# Designing a minibinder against a Chitinivorax phospholipid transport protein

The target is the phospholipid transport system transporter-binding protein from Chitinivorax, or possibly one domain of it.

Target sequence: MRISLSGNLTYREAAKVLEQVTEQLTTPETVLDMQAVGDVDSSVIALLLAWMRRANERSIILRCERAPDNVLSLAALYGTESLLPLTGRHE

Starting binder sequence: MKIKDFIKEVKERVKKIKNKKVLEHGVYEIYSNLSSIENGNEDELSDEEVEEFRFMIRSFEEIDEYLSKQ

Predicted structure:
Amino acid sequence: MRISLSGNLTYREAAKVLEQVTEQLTTPETVLDMQAVGDVDSSVIALLLAWMRRANERSIILRCERAPDNVLSLAALYGTESLLPLTGRHE
Amino acid sequence: MKIKDFIKEVKERVKKIKNKKVLEHGVYEIYSNLSSIENGNEDELSDEEVEEFRFMIRSFEEIDEYLSKQ
């Protein structure tokens, strides 16, 4: 299953996006496509960690594709790269 | 809710955060966003805004907890 994230992922959107994506975590393999994501703040890292935790609870393999550089930079800032299954837009 | 009252809640929850990166960058973002709202001549948060900030605080608490287990 493929879920496309779009728009800004900041604190203003985070609770709604968390719920919407979490409800879609229903298949054993799910990909979050982040190509259309715009501005982010640190809440994006919390979203990803929360989604990973919920996926583990449901035995879902979750991966993220085409994460923008700003998401990758925040993951590195917090030292969470090894736990977030992120691949960037630049191969 | 008055921003001054909400700041009391933020201070109480932030006391438990241990990770320096979370404090330096995460908590700073919370205070920066609250300051921007006050500079817009608003001194209250709507119920939706309170929930948004509470989600952000909870998110940083989760990041802090995660990093403490590494």
């Amino acid at each position: 299953m493929r879920i496309s994230l779009s728009g800004n992922l900041t604190y203003r959107e985070a609770a709604k996006v968390l719920e919407q994506v979490t409800e879609q975590l229903t298949t054993p393999e799910t990909v979050l496509d982040m190509q259309a994501v715009g501005d982010v703040d640190s809440s994006v890292i919390a979203l990803l960690l929360a989604w990973m935790r919920r996926a583990n609870e449901r035995s879902i393999i979750l991966r993220c594709e085409r994460a923008p550089d700003n998401v990758l930079s925040l993951a590195a800032l917090y030292g969470t790269e090894s736990l977030l299954p992120l691949t960037g837009r630049h191969e | 809710m008055k921003i001054k009252d909400f700041i009391k809640e933020v201070k109480e929850r932030v006391k438990k955060i241990k990770n320096k990166k979370v404090l330096e960058h995460g908590v700073y973002e919370i205070y920066s966003n609250l300051s921007s709202i006050e500079n817009g001549n608003e001194d209250e948060l709507s119920d939706e805004e309170v929930e948004e900030f509470r989600f952000m605080i909870r998110s940083f608490e989760e990041i802090d907890e995660y990093l403490s287990k590494q």

All structures and outcomes below are model-based predictions, and none has been tested by experiment.

(1) Glu52→Asp, in the binder's third helix, leaves predicted affinity about the same. Glutamate lies against the target's Tyr11 and forms a salt bridge with its Arg12, whereas the shorter aspartate keeps only the Tyr11 contact. The salt bridge seems dispensable in the starting design, which remains the incumbent, the design to beat.

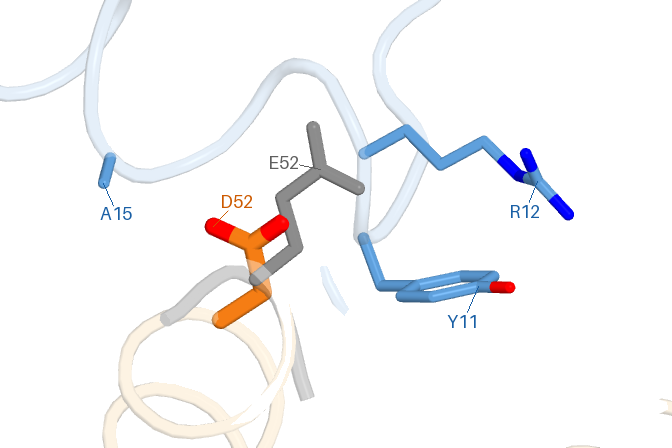
Glu52→Asp beside the target's Tyr11, Arg12 and Ala15, with the old side chain gray, the new one orange and target residues blue. In every panel, a dashed line is a polar contact in that particular model; some don't hold up in repeat predictions, and the text doesn't count them.

(2) Lys21→Arg, in the binder's second helix, has a neutral predicted effect. Both long, positive side chains rest against the target's Tyr78, but arginine lacks lysine's hydrogen bond to the backbone of target Leu77. That bond apparently contributes little. Lysine stays.

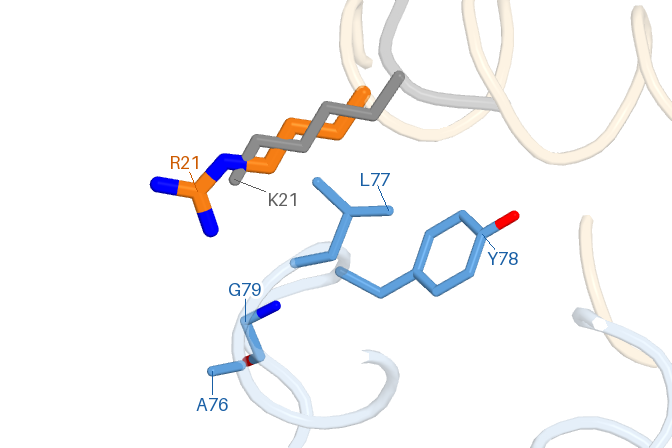
Lys21→Arg with target residues Ala76 to Gly79.

(3) Glu29→Ile, also in the second helix, is predicted to impair binding. Glutamate sits near the like charge of the target's Asp41, but hydrogen-bonds to both the side chain and the backbone of target Ser42. Isoleucine can make neither bond, and the variant cannot be placed reliably on the target. The bonds probably outweigh any repulsion, and glutamate is retained.

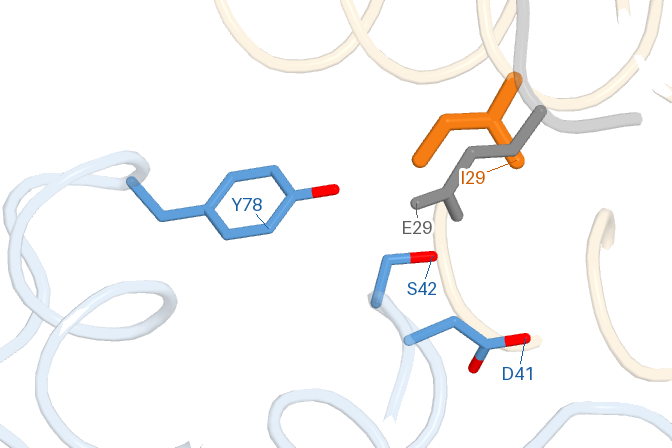
Glu29→Ile with the target's Asp41, Ser42 and Tyr78.

(4) Phe53→Leu, in the third helix, gives a predicted gain. Both residues touch the target's Tyr11, so the contacts alone do not explain the difference. A smaller, more flexible hydrophobic group may fit better against that ring. This variant becomes the incumbent.

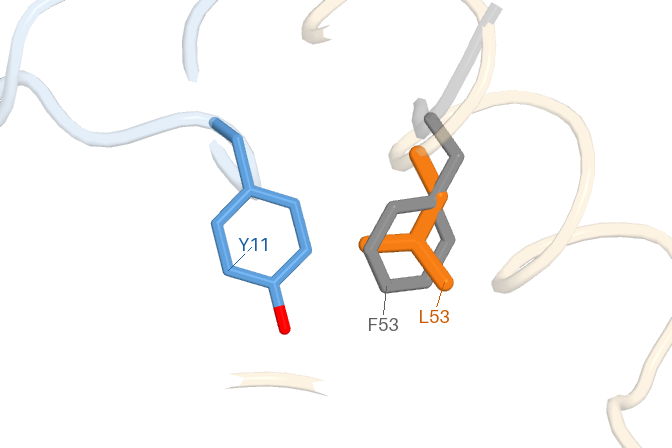
Phe53→Leu next to the target's Tyr11.

(5) Leu53→Glu gives a large predicted loss. Leucine offers the target's Tyr11 a nonpolar surface, and with glutamate the model finds no convincing binding arrangement. Burying a carboxylate costs it its surrounding water, a likely reason why this position favors a hydrophobic residue. Leucine stays.

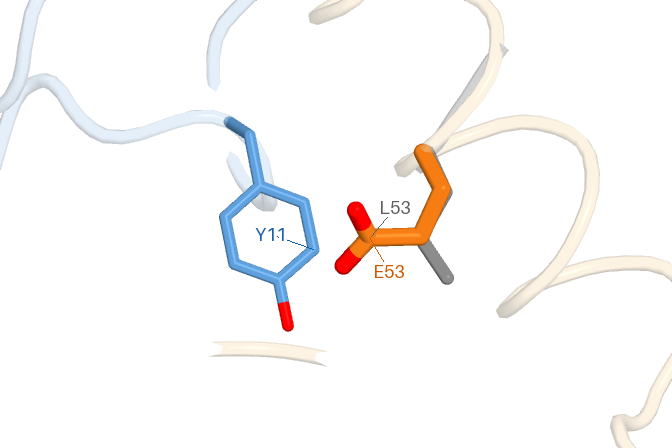
Leu53→Glu overlaid on the incumbent's pose, with the target's Tyr11.

(6) With Ile63→Leu, further along the third helix, the modelled interface deteriorates. Isoleucine contacts the target's Ile45, Ala46 and Tyr78, while leucine keeps Tyr78 and trades the others for Leu49 and Thr80. Elsewhere, binder Gly26 gains a backbone hydrogen bond to target Tyr78, and binder Ser59 meets target Ala46. However, the binder's Glu52 loses its salt bridge, and its Phe55 and Gln70 leave the target's Ala15 and Leu83, respectively. Moving one branch point seems to shift the whole binder, and the edit is dropped.

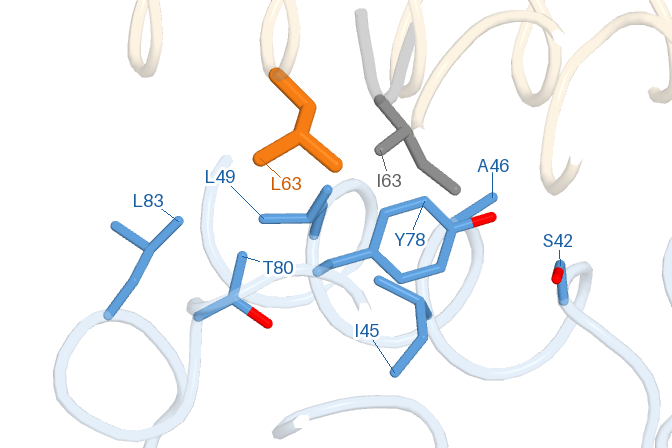
Ile63→Leu among the target's Ile45, Ala46, Leu49, Tyr78 and Thr80.

(7) Met56→Leu, in the third helix, is predicted to improve binding. Leucine preserves methionine's contact with the target's Tyr11. In addition, binder Glu29 now touches target Asp41, and binder Phe55 and Ser59 reach target Ser43. The more compact side chain may let the two surfaces settle closer together. The edit joins Leu53 in the incumbent.

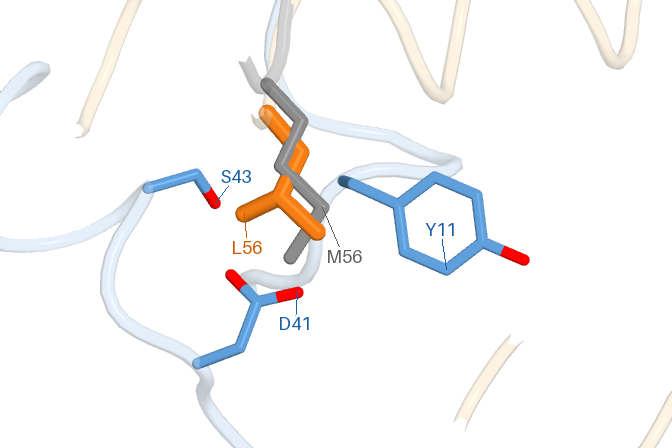
Met56→Leu with the target's Tyr11, Asp41 and Ser43.

(8) For Phe60→Tyr, one helical turn further on, the predicted effect is positive. Either ring lies against the target's Ser42, and the only other change is that binder Ser59 loses touch with target Ser43. A hydroxyl may suit these partly polar surroundings, although no new hydrogen bond appears to account for the gain. Tyr60 is carried forward.

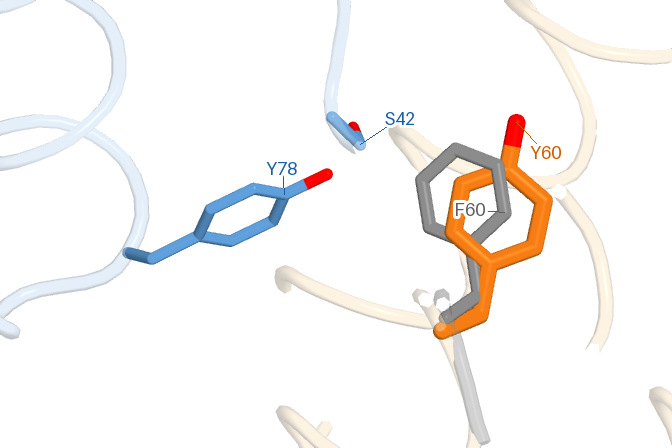
Phe60→Tyr with the target's Ser42 and Tyr78.

(9) With Glu52→Tyr, predicted affinity is lower. Tyrosine touches the target's Tyr11 and Arg12, as glutamate does in this incumbent, and binder Glu49 even gains a hydrogen bond to Tyr11. The contacts thus give no clear cause, though a rigid, uncharged ring may complement the arginine less well. Glutamate stays.

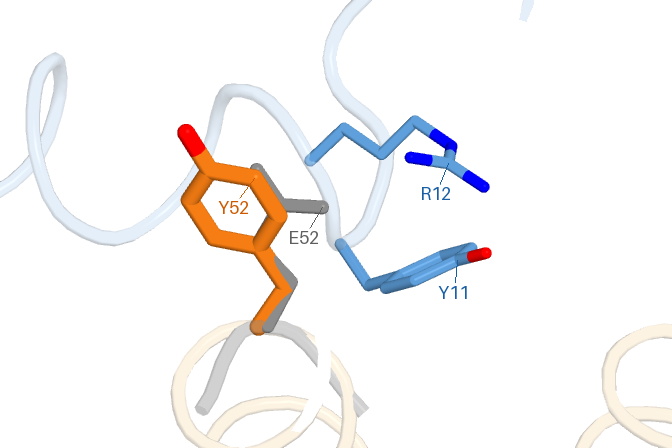
Glu52→Tyr beside the target's Tyr11 and Arg12.

(10) Glu52→Phe is predicted to impair binding severely. Glutamate's contacts with the target's Tyr11 and Arg12 give way to a complex too uncertain to interpret. Phenylalanine fares worse than tyrosine, which suggests that this site prefers a polar tip. The incumbent stands.

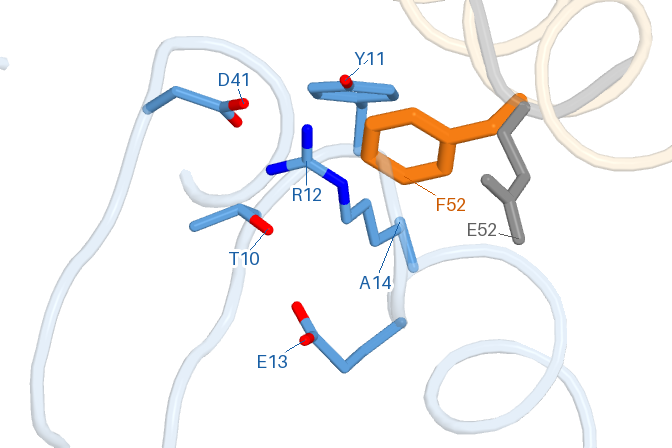
Glu52→Phe overlaid on the incumbent's pose, with target residues Thr10 to Ala14 and Asp41.

(11) The predicted effect of Ile63→Glu is strongly negative. Isoleucine nestles against the target's Ile45 and Tyr78, whereas the glutamate variant finds no dependable position on the target. A charge is probably poorly tolerated in this hydrophobic patch, and isoleucine is kept.

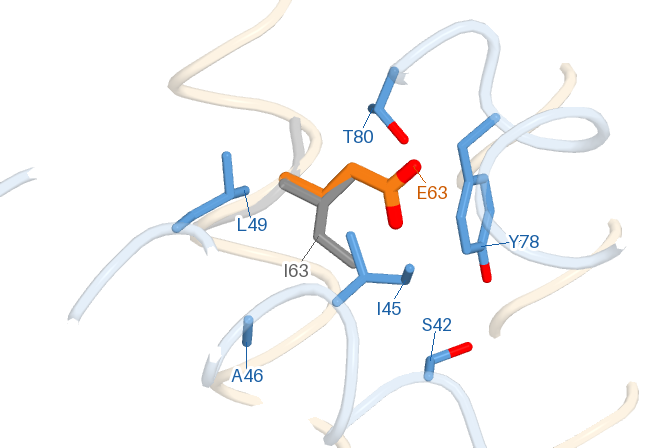
Ile63→Glu overlaid on the incumbent's pose, with the target's Ile45, Ala46, Leu49 and Tyr78.

(12) Glu52→Asp, now made in a binder carrying Leu53, Leu56 and Tyr60, gives a large predicted loss and is discarded. Glutamate spans the target's Tyr11 and Arg12, but aspartate reaches only Arg12. The same edit is neutral in variant 1, where the Tyr11 contact survives. Side-chain length may matter more once neighboring residues have changed, so an edit's effect need not transfer between backgrounds.

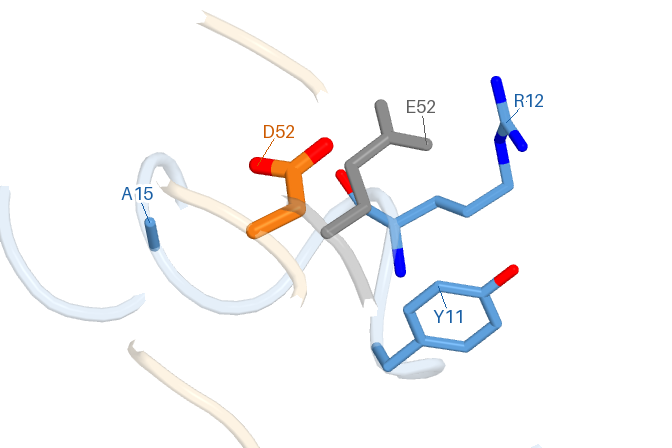
Glu52→Asp with the target's Tyr11, Arg12 and Ala15.

(13) With Tyr66→Ala, near the end of the third helix, the modelled interface improves. Tyrosine touches the target's Leu49 in the incumbent, and alanine maintains that contact with just a methyl group. The ring may be needless bulk, and alanine also favors helix formation, though the contacts establish neither explanation. This variant is the new incumbent.

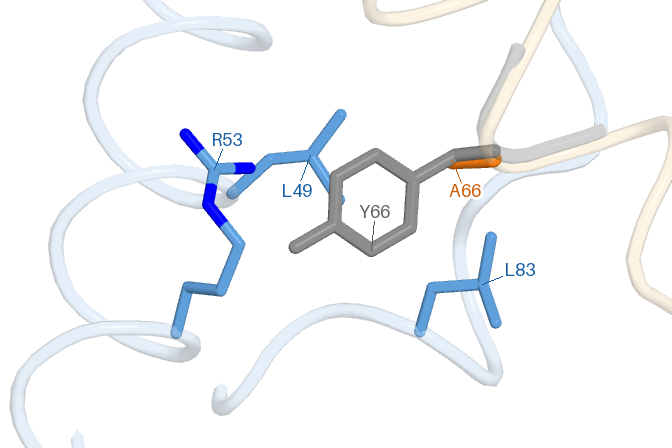
Tyr66→Ala with the target's Leu49, Arg53 and Leu83.

(14) Glu52→Gln brings no clear predicted change. Glutamine retains the contacts with the target's Tyr11 and Arg12, and replaces the salt bridge seen in this incumbent with a hydrogen bond to the Arg12 backbone. Together with the other variants here, this suggests that length and polarity count for more than charge. Glutamate remains.

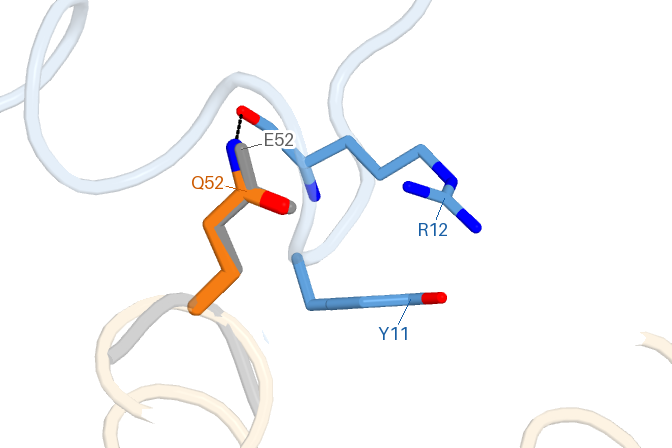
Glu52→Gln beside the target's Tyr11 and Arg12.

(15) Lys2→Leu, in the loop at the binder's N-terminus, leaves the modelled interface essentially unchanged. Neither residue makes lasting contact with the target, so the added hydrophobic group has no evident partner. The edit is not kept.

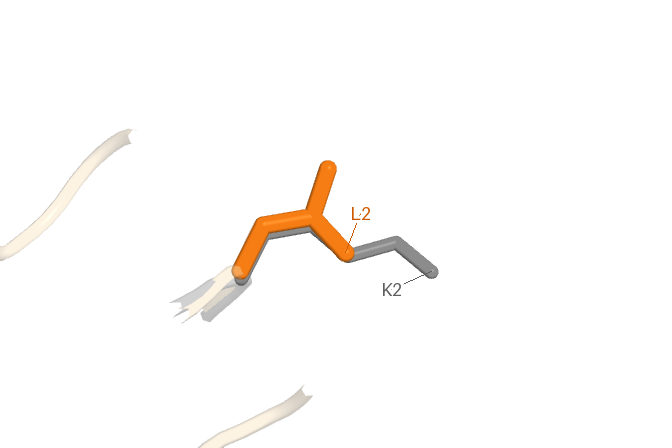
Lys2→Leu, with no target residue near enough to be drawn.

(16) When Ile63→Leu is made in the current incumbent, predicted affinity is much lower. Isoleucine's fit against the target's Ile45 and Tyr78 is replaced by an unreliable binding mode. The direction agrees with variant 6, and the loss is larger. Hydrophobicity alone appears insufficient, and isoleucine stays.

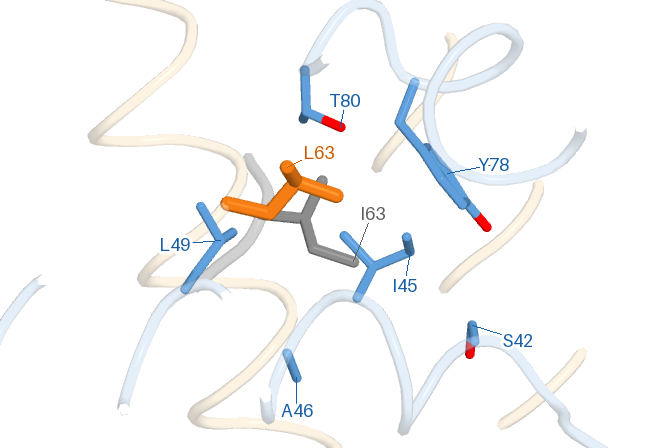
Ile63→Leu with the target's Ser42, Ile45, Ala46, Leu49, Tyr78 and Thr80.

(17) Ile63→Val produces a large predicted loss. Valine shares isoleucine's branching next to the backbone but is one carbon shorter, and the model no longer settles on a trustworthy complex. That carbon may be needed to fill the space by the target's Ile45 and Tyr78. The incumbent is unchanged.

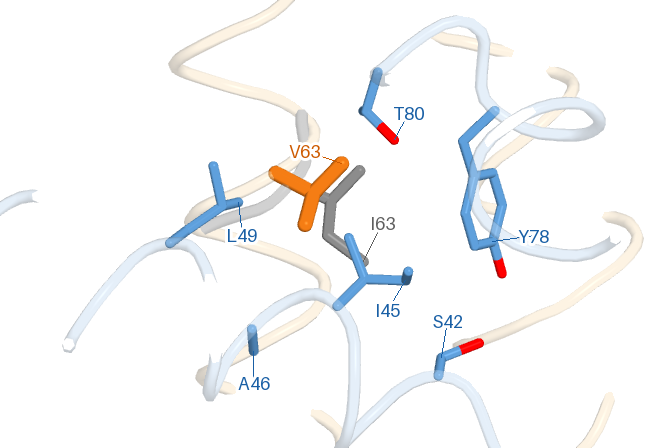
Ile63→Val overlaid on the incumbent's pose, with the target's Ile45, Ala46, Leu49 and Tyr78.

(18) With Glu29→Asp, the modelled interface deteriorates sharply. Glutamate touches the target's Asp41 and hydrogen-bonds to the side chain and backbone of its Ser42, while aspartate only grazes Ser42. Binder Phe55 also loses contact with target Ser43. Read alongside variant 3, this suggests that the position needs both a hydrogen-bonding group and the reach to deliver it. Glutamate is retained.

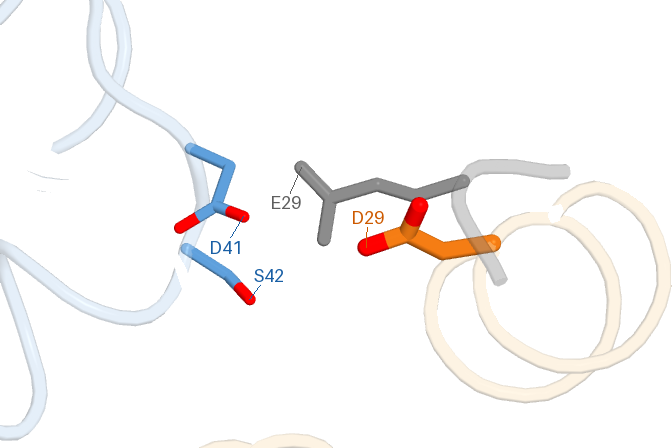
Glu29→Asp with the target's Asp41 and Ser42.

The best design overall is variant 13, which combines Phe53→Leu, Met56→Leu, Phe60→Tyr and Tyr66→Ala. Its interface is modelled with confidence, and its predicted gain over the starting design is large.

Final binder sequence: MKIKDFIKEVKERVKKIKNKKVLEHGVYEIYSNLSSIENGNEDELSDEEVEELRFLIRSYEEIDEALSKQ

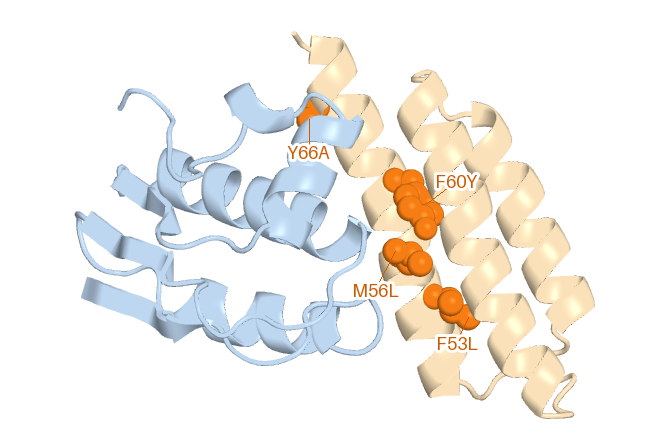
The final complex, with the target pale blue, the binder pale orange and the side chains that differ from the start as orange spheres.

For this target, the predictions favor a binder that preserves three contacts. Ile63 fits against the target's Ile45 and Tyr78, where leucine, valine and glutamate all do worse. Glu29 supplies hydrogen bonds to the target's Ser42, despite the acidic neighbor. Position 52 needs a long, polar side chain, glutamate or glutamine, across the target's Tyr11 and Arg12.

Around these, the predictions favor leucine at binder positions 53 and 56 against the target's Tyr11, tyrosine at 60 over its Ser42, and a small residue, alanine, at 66 by its Leu49. The binder's Phe55, which covers the target's Ala14, Ala15, Leu18, Ser43 and Leu47, and its Glu62, which pairs with target Arg53, also carry the modelled interface, although neither is varied here. The changes to avoid are a negative charge at binder positions 53 or 63, an aromatic ring at 52, a nonpolar residue at 29, and a shorter side chain at 29, 52 or 63.